The target is a DsrE family protein from Pseudomonadota.

Target sequence: MLLITVSRPRSESVLRNLLGACRRKSCDVSVFFTGRGVQLLEDNEVLHALGDIKEAVACADSWKASYQFDCPVTSGSQTDHSRLIGEAQHVVSL

Starting antibody Fv, with heavy chain (HC) and light chain (LC) each numbered sequentially: VH: EVQLVQSGAEVKKPGESLKISCKGSGYSFLYVNVGWVRQMPGKGLEWMGDIFIAFDKIYYSEKFKVQVTISADKSISTAYLQWSSLKASDTAMYYCARSSRKRLFHYDYWGQGTLVTVSS VL: DIVMTQTPLSLSVTPGQPASISCRSSQSLLSWYDDNRLHWYLQKPGQSPQLLIYEASNRFEGVPDRFSGSGSGTDFTLKISRVEAEDVGVYYCMQSRNNIFTFGQGTKVEIK

Predicted complex (target, then binder):
Amino acid sequence: MLLITVSRPRSESVLRNLLGACRRKSCDVSVFFTGRGVQLLEDNEVLHALGDIKEAVACADSWKASYQFDCPVTSGSQTDHSRLIGEAQHVVSL
Amino acid sequence: EVQLVQSGAEVKKPGESLKISCKGSGYSFLYVNVGWVRQMPGKGLEWMGDIFIAFDKIYYSEKFKVQVTISADKSISTAYLQWSSLKASDTAMYYCARSSRKRLFHYDYWGQGTLVTVSS
Amino acid sequence: DIVMTQTPLSLSVTPGQPASISCRSSQSLLSWYDDNRLHWYLQKPGQSPQLLIYEASNRFEGVPDRFSGSGSGTDFTLKISRVEAEDVGVYYCMQSRNNIFTFGQGTKVEIK
Repeated sequence: MLLITVSRPRSESVLRNLLGACRRKSCDVSVFFTGRGVQLLEDNEVLHALGDIKEAVACADSWKASYQFDCPVTSGSQTDHSRLIGEAQHVVSL
Repeated sequence: EVQLVQSGAEVKKPGESLKISCKGSGYSFLYVNVGWVRQMPGKGLEWMGDIFIAFDKIYYSEKFKVQVTISADKSISTAYLQWSSLKASDTAMYYCARSSRKRLFHYDYWGQGTLVTVSS
Repeated sequence: DIVMTQTPLSLSVTPGQPASISCRSSQSLLSWYDDNRLHWYLQKPGQSPQLLIYEASNRFEGVPDRFSGSGSGTDFTLKISRVEAEDVGVYYCMQSRNNIFTFGQGTKVEIK
């Protein structure tokens, strides 16, 4: 399983490309959004791709710092991030 | 159960303003697009634009960009299509439709339509 | 804008016979995520449009299996294996490759 940790804004194109590659290779992928990385959840194409992956989680505190409405993906914490790291064979940070 | 309920038929005169509504229920309103589609009498479907509700991202067909305003009110799960000054050529059926939450790029549920008649 | 061209614009079919509708786009509808952003809708007389096929070949829930979609890139086909009286209406393709969507002109299907 590949874990993609997204902690910075403005990496929509890179995330889309990685998710596309994972789909083409039938690779299990999960994504954890934290910090300003939660801003990538504004992108319709990102949300479209997230509907097909194993798990997508956003840090609840990070989301609440930027938005006043429900998160579009599973709301989680550093406990969820640690669990995903423990399940991953590879970790990529964006 | 997913439903889109549009406001009722309108009979208007040229120059009048109008705001028609599309209320969604049975799903989370925030993470869908709501699109507006015009059908003139005896004619085909024309995509007017849509709005990604959560972030108020609005895309217009070039044809309709300056003729109408698309908006939404998240608090009541309602999207709007609005004219500042109606013309007789605005006489048509207007449909709203929503995208699927997981598949954002096609419309899976449609409203019943709002017939707008503009005549003197 | 991506132009969508449907052929034929009108089709008269004997009940129980197959029907085929073509939709061609001015640009490829294959996305970066490898899904074809082409969808088929039916508008029965006096009704709202309804989704038949999404992403070129996927039947929407409740759609009979006599409806099938195929194609990729710029050329797409909707087939009805055996046309029934309830299939009468206007069929539209719609592209959603970019943030600006467009419909084809429509194909009116009638029973002869």

Every structure and effect described here comes from a computed prediction of the interface, and none is measured.

## Variant 1: HC Ala54Met/Phe105Lys

HC Ala54Met/Phe105Lys is predicted to be deleterious relative to the starting design. In CDR-H3, HC Phe105 lies against Asn44, Glu45 and His48 on a target helix. Lysine forms a salt bridge with Glu45 but gives up Asn44, while the methionine in CDR-H2 reaches past target Phe69 to Pro72. Although hydrogen bonds also appear elsewhere, the gains may not repay the loss of a broad aromatic face.

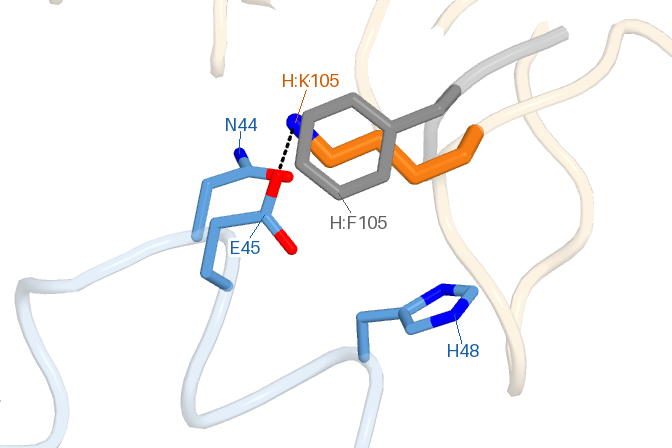
HC Phe105Lys beside target Asn44, Glu45 and His48, with the old side chain gray, the new one orange and target residues blue. Throughout, dashed lines are the polar contacts of just the one model drawn; the text goes by what most predictions agree on, which may be fewer bonds.

## Variant 2: HC Tyr31Val/Arg103Gln

With HC Tyr31Val/Arg103Gln, predicted binding is essentially unchanged, so the starting design stays. HC Tyr31 in CDR-H1 covers the target loop from Phe69 to Pro72 and hydrogen bonds to the Asp70 backbone; valine reaches only Pro72. In CDR-H3, glutamine rests on target His48, losing arginine's salt bridge to Asp52 but also its closeness to the like-charged Arg23. Losses and gains may cancel.

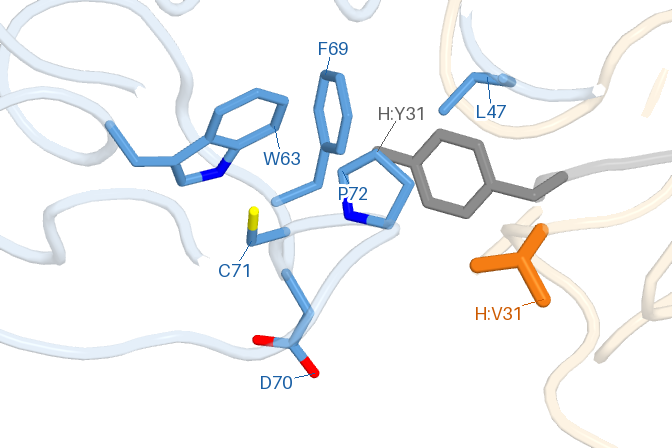
HC Tyr31Val with target Trp63 and the loop from Phe69 to Pro72.

## Variant 3: HC Val32Ile/Ile53Val and LC Phe101Tyr

Combining HC Val32Ile/Ile53Val with LC Phe101Tyr improves predicted binding, and this becomes the best design so far. These conservative replacements sit in CDR-H1, CDR-H2 and CDR-L3, and none makes a consistent target contact before or after. The contacts therefore do not explain the gain, though a subtle change in loop support is possible.

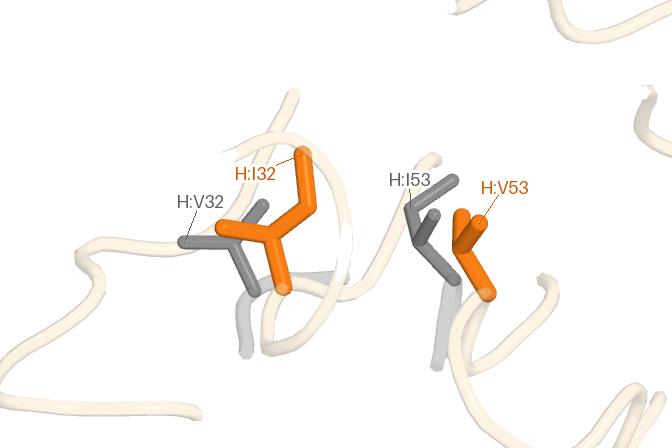
HC Val32Ile/Ile53Val, with no target residue near enough to show.

## Variant 4: HC Phe52Trp/Phe105Arg

HC Phe52Trp/Phe105Arg scores far below variant 3. HC Phe52 in CDR-H2 sits on target Asn44 and Leu47, and tryptophan extends that footprint to Glu42 and Asp43. Arginine at HC 105 hydrogen bonds to target Asn44 and pairs with Glu45, but leaves His48. More contacts need not mean a better fit: the larger ring may be awkward here, and partly burying a charge costs favorable interactions with water.

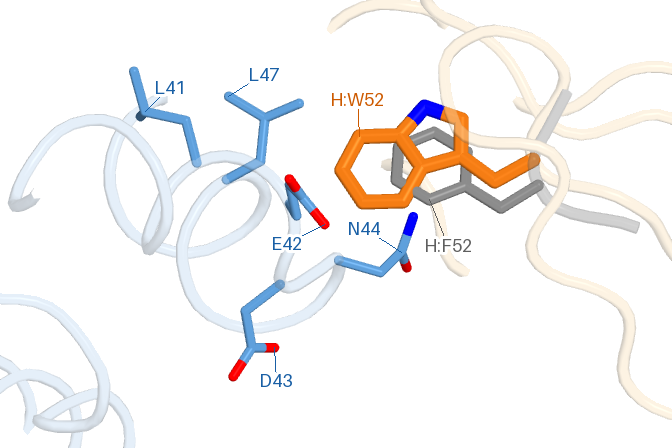
HC Phe52Trp among target Glu42, Asp43, Asn44 and Leu47.

## Variant 5: HC Leu30Phe/Phe105Thr

The pair HC Leu30Phe/Phe105Thr reduces predicted binding. Either residue at HC 30, in CDR-H1, leans on target Phe69. The short threonine at HC 105, however, keeps target His48 while losing Asn44 and Glu45. Reduced coverage of the helix seems the likelier cause, despite new hydrogen bonds to His48 from HC Arg103 and LC Arg37.

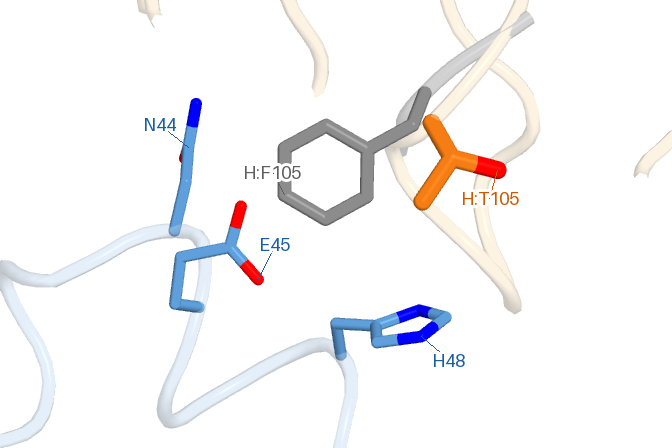
HC Phe105Thr facing target Asn44, Glu45 and His48.

## Variant 6: HC Phe55Arg/Phe105Arg

HC Phe55Arg/Phe105Arg is predicted to be strongly deleterious. HC Phe55 in CDR-H2 occupies a largely hydrophobic patch formed by target Leu41, Glu42, Tyr67 and Phe69, while HC Phe105 covers the nearby helix. The variant cannot be placed reliably on the target, so its contacts are unknown. Exchanging both rings for flexible, charged chains plausibly removes two anchors at once.

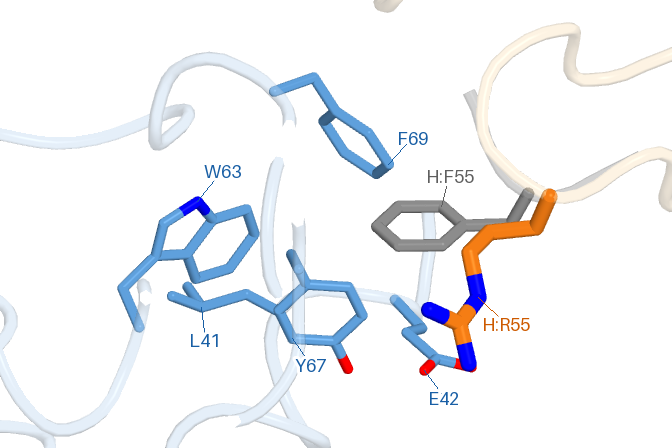
HC Phe55Arg overlaid on the earlier design's pose, near target Leu41, Glu42, Tyr67 and Phe69.

## Variant 7: HC Tyr31Phe/Arg103Lys/Phe105Met

Together, HC Tyr31Phe/Arg103Lys/Phe105Met are predicted to be neutral and are not carried forward. Phenylalanine still covers the target loop, without the hydrogen bond to Asp70. Lysine preserves the salt bridge to target Asp52 and adds contact with His48. Methionine touches target Asn44, Glu45 and His48 just as the ring did, suggesting that nonpolar bulk at HC 105 matters more than aromaticity.

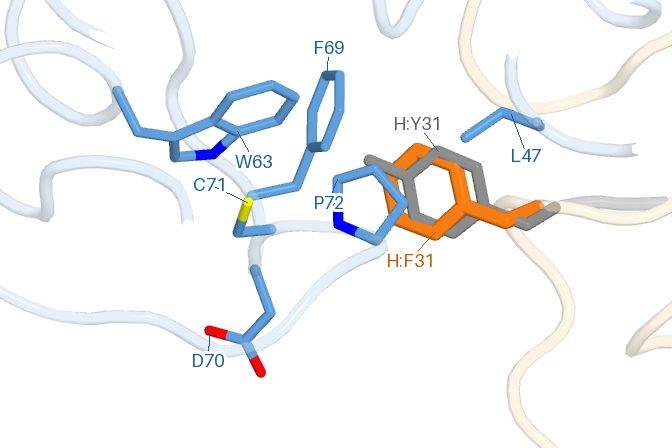
HC Tyr31Phe along target Phe69, Asp70, Cys71 and Pro72.

## Variant 8: HC Leu30Trp/Tyr31Trp/Leu104Pro

HC Leu30Trp/Tyr31Trp/Leu104Pro scores below the best design so far. HC Trp30 stays on target Phe69, and HC Trp31 reaches Leu47 and Trp63 while retaining the Asp70 backbone bond. Proline in CDR-H3 trades target Leu47 for His48, and HC Lys57 loses its hydrogen bond to the target Glu42 backbone. Proline's restricted backbone or crowding from adjacent tryptophans could be responsible.

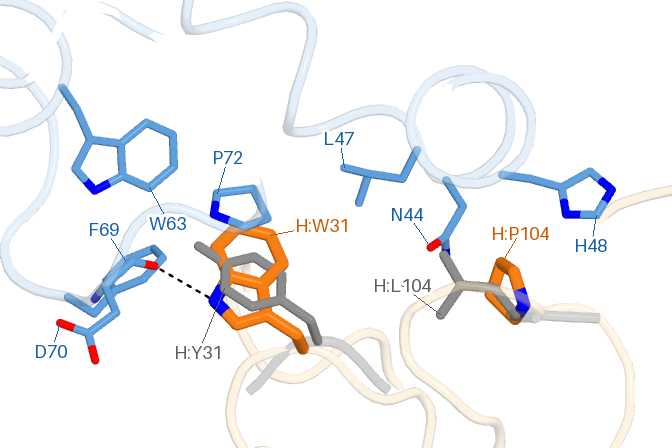
HC Tyr31Trp/Leu104Pro with target Asn44, Leu47, His48, Trp63 and Phe69.

## Variant 9: HC Asn33Ile and LC Arg97Leu

HC Asn33Ile with LC Arg97Leu is predicted to be beneficial, and both replacements join the best design so far. HC 33, in CDR-H1, only grazes target Asn44 with either side chain. LC 97, in CDR-L3, loses its marginal contact with target Glu45.

The gains appear elsewhere: HC Arg103 hydrogen bonds to target His48, and LC Trp32 meets target Leu19 and hydrogen bonds to Glu45. The new hydrophobic residues may help position neighboring loops, although their contributions cannot be separated.

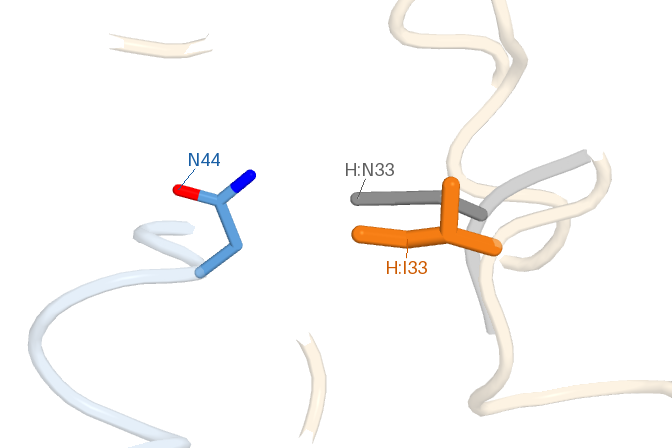
HC Asn33Ile next to target Asn44.

## Variant 10: HC Tyr31Trp/Ala54Phe

HC Tyr31Trp/Ala54Phe scores about level with variant 9, which stays in place. Tryptophan preserves the target loop contacts, including the Asp70 backbone bond, and adds Trp63. HC Phe54 settles against target Phe69 as HC Leu30 loses it, perhaps just exchanging one contact for another. Since tryptophan at HC 31 is tolerated here, it is unlikely to explain variant 8 alone.

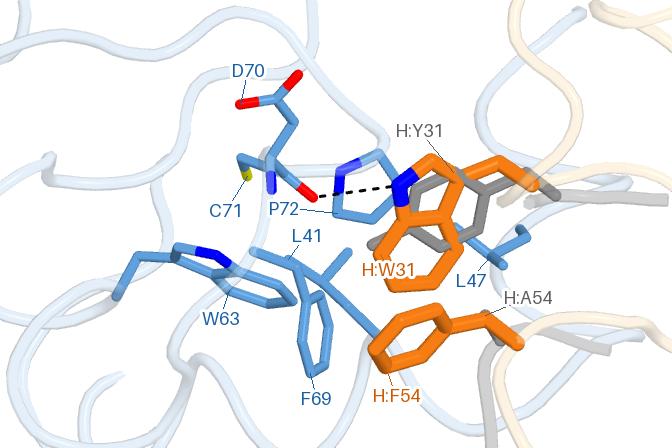
HC Tyr31Trp/Ala54Phe around target Trp63, Phe69, Asp70 and Pro72.

## Variant 11: HC Phe52His/Phe55Lys/Arg103Asn

With HC Phe52His/Phe55Lys/Arg103Asn, predicted binding is sharply reduced. Histidine hydrogen bonds to target Asn44 and lysine to the Glu42 backbone, but the two positions lose their packing against Leu41, Leu47, Tyr67 and Phe69. HC Asn103 also lets go of target His48. Polar bonds appear to be a poor substitute for covering this hydrophobic surface.

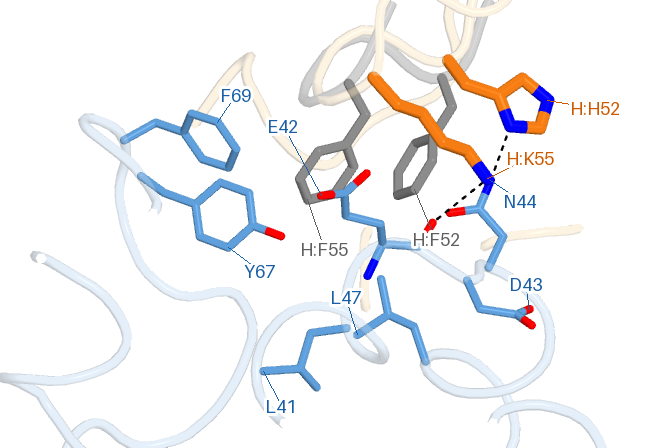
HC Phe52His/Phe55Lys near target Leu41, Glu42, Asn44, Leu47, Tyr67 and Phe69.

## Variant 12: HC Ile33Leu/Phe52Leu

HC Ile33Leu/Phe52Leu leaves predicted binding about unchanged and is not kept. HC Leu33 brushes target Asn44 as isoleucine did. HC Leu52 makes only glancing contact with target Glu42, Asn44 and Leu47, so close packing by a ring seems dispensable here when the replacement is nonpolar and modest in size.

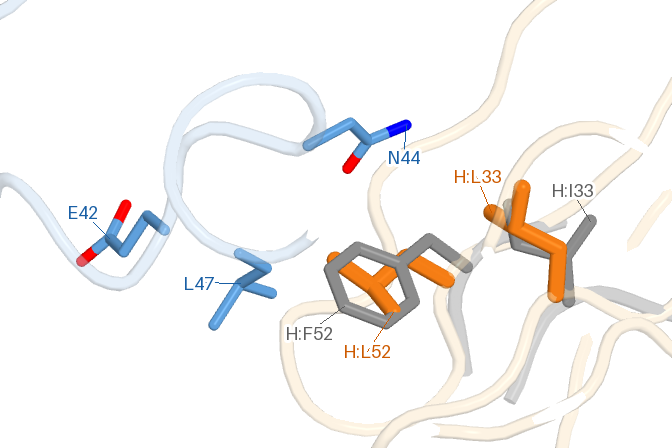
HC Ile33Leu/Phe52Leu beside target Glu42, Asn44 and Leu47.

## Variant 13: HC Phe52Leu/Phe55His/Phe105Asn

HC Phe52Leu/Phe55His/Phe105Asn scores far below the best design so far. No dependable binding arrangement emerges once these rings leave the target's hydrophobic patch and adjoining helix. Because leucine at HC 52 is tolerated in variant 12, suspicion falls on the more polar residues at HC 55 and HC 105.

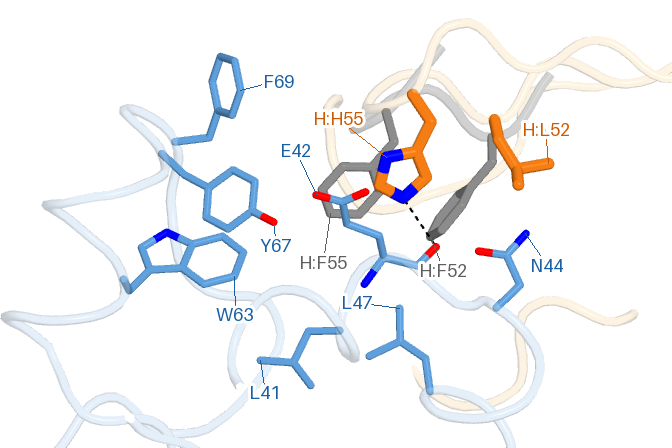
HC Phe52Leu/Phe55His with target Leu41, Asn44, Leu47, Tyr67 and Phe69.

## Variant 14: HC Phe55Lys/Phe105Asn

For HC Phe55Lys/Phe105Asn, the predicted effect is strongly deleterious. The complex is too uncertain to read new contacts from. Lysine seems poorly suited to target Leu41, Tyr67 and Phe69, and asparagine offers little nonpolar surface to the helix. Keeping HC Phe52 is not enough to offset the pair.

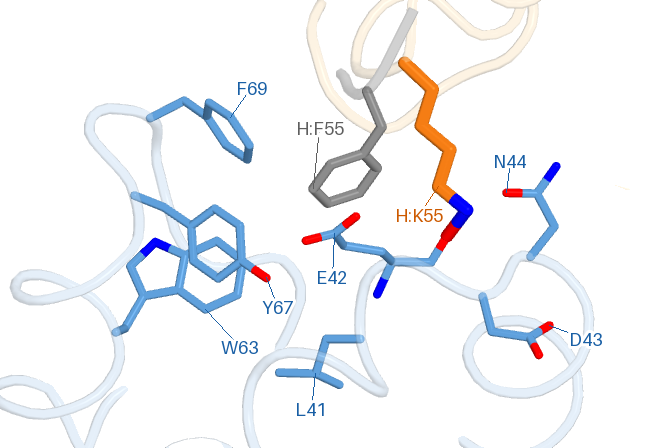
HC Phe55Lys with target Leu41, Glu42, Trp63, Tyr67 and Phe69.

## Variant 15: HC Arg101Asp/Arg103Ser/Leu104Ile

The CDR-H3 replacements HC Arg101Asp/Arg103Ser/Leu104Ile reduce predicted binding. HC 101 has no lasting target contact either way. Serine loses arginine's hold on target His48, although isoleucine adds Leu47 and His48 to its position's Asn44 contact. Farther off, LC Trp32 loses target Leu19 and LC Tyr33 loses its hydrogen bond to Asp52. The shift toward negative charge may also be unwelcome near the target's acidic residues.

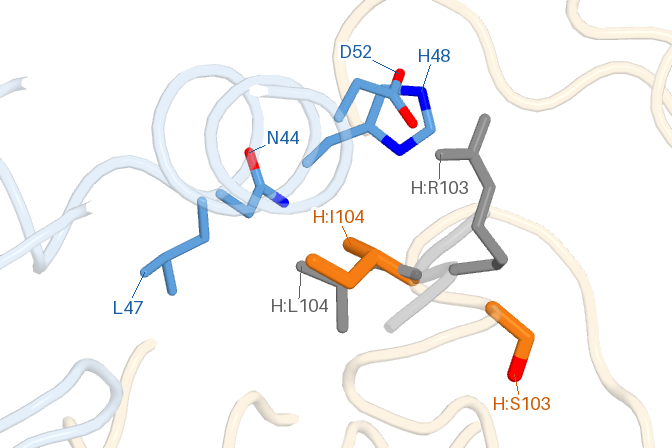
HC Arg103Ser/Leu104Ile facing target Asn44, Leu47, His48 and Asp52.

## Variant 16: HC Phe52Arg/His106Gly and LC Leu30Val

HC Phe52Arg/His106Gly with LC Leu30Val scores far below variant 9. Arginine leaves target Leu47 and only skims Asn44. The other two positions make no stable target contact, but glycine could loosen CDR-H3 and valine could shift CDR-L1. Consistent with a wider disturbance, HC Arg103 and LC Asn99 lose their hydrogen bonds to target His48 and Asn44, and LC Tyr33 leaves Leu19.

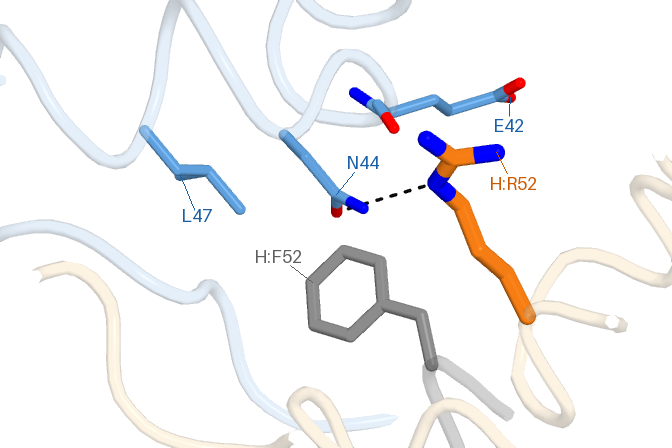
HC Phe52Arg near target Glu42, Asn44 and Leu47.

## Variant 17: HC Arg101Leu and LC Asn99Leu

When HC Arg101Leu is paired with LC Asn99Leu, predicted binding is reduced. HC Leu101 gains only faint contact with target Leu47 and Pro72. In CDR-L3, leucine touches target Asn44 but cannot reproduce asparagine's hydrogen bond. HC Arg103, LC Trp32 and LC Tyr33 lose interactions too. Variant 15 also removes HC Arg101 and shows the same CDR-L1 losses, hinting at an indirect role for that arginine.

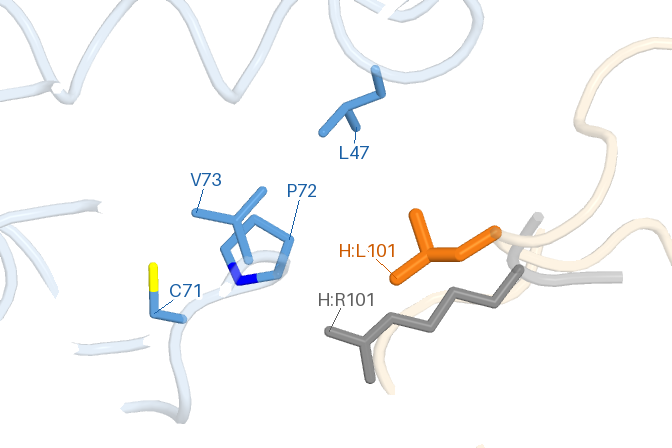
HC Arg101Leu beside target Leu47, Cys71, Pro72 and Val73.

## The resulting design

Variant 9 is the best overall, carrying HC Val32Ile/Asn33Ile/Ile53Val and LC Arg97Leu/Phe101Tyr. It scores above the starting design, and its interface is predicted with moderate confidence.

Final sequence: VH: EVQLVQSGAEVKKPGESLKISCKGSGYSFLYIIVGWVRQMPGKGLEWMGDIFVAFDKIYYSEKFKVQVTISADKSISTAYLQWSSLKASDTAMYYCARSSRKRLFHYDYWGQGTLVTVSS VL: DIVMTQTPLSLSVTPGQPASISCRSSQSLLSWYDDNRLHWYLQKPGQSPQLLIYEASNRFEGVPDRFSGSGSGTDFTLKISRVEAEDVGVYYCMQSLNNIYTFGQGTKVEIK

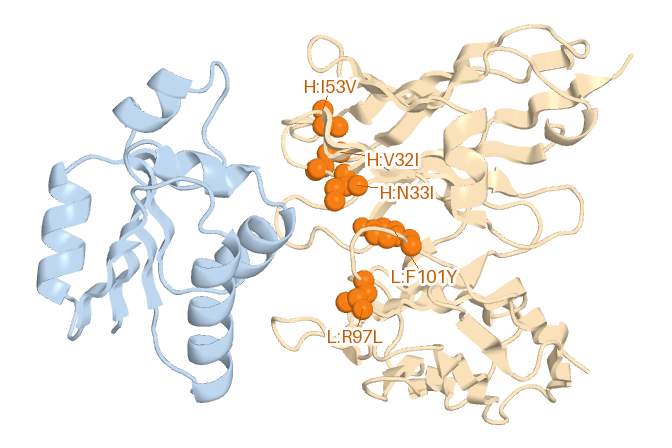
The final complex, with the target pale blue, the binder pale orange and side chains that differ from the start as orange spheres.

## What this target wants from a binder

The predictions favor hydrophobic coverage at the center: HC Phe55 on the target's Leu41, Tyr67 and Phe69 patch, HC Phe52 on Asn44 and Leu47, and HC Phe105 along Asn44, Glu45 and His48. Leucine at HC 52 and methionine at HC 105 are tolerated in the combinations tried. HC 31 is more forgiving, accepting valine or other aromatic residues against the target loop, and HC 103 accepts arginine, lysine or glutamine, all long enough to reach target His48.

Around this center, the favored design keeps LC Trp32 and LC Tyr33 across the target helices bearing Leu19 and Ala49. It also keeps salt bridges from LC Asp34 to target Arg24 and from LC Arg37 to target Glu45, though none of these four binder positions is varied. Hydrogen bonds from HC Lys57 to the target Glu42 backbone and from LC Asn99 to target Asn44 look worth preserving.

The predictions argue against polar or charged residues at HC 52, 55 and 105, even when they add a salt bridge or hydrogen bond. They also suggest caution with proline, glycine or the loss of HC Arg101 in CDR-H3. Since every variant combines replacements, these preferences are inferences. Both predicted gains come from leaving the main contact residues in place and making conservative or hydrophobic replacements at positions with little or no target contact.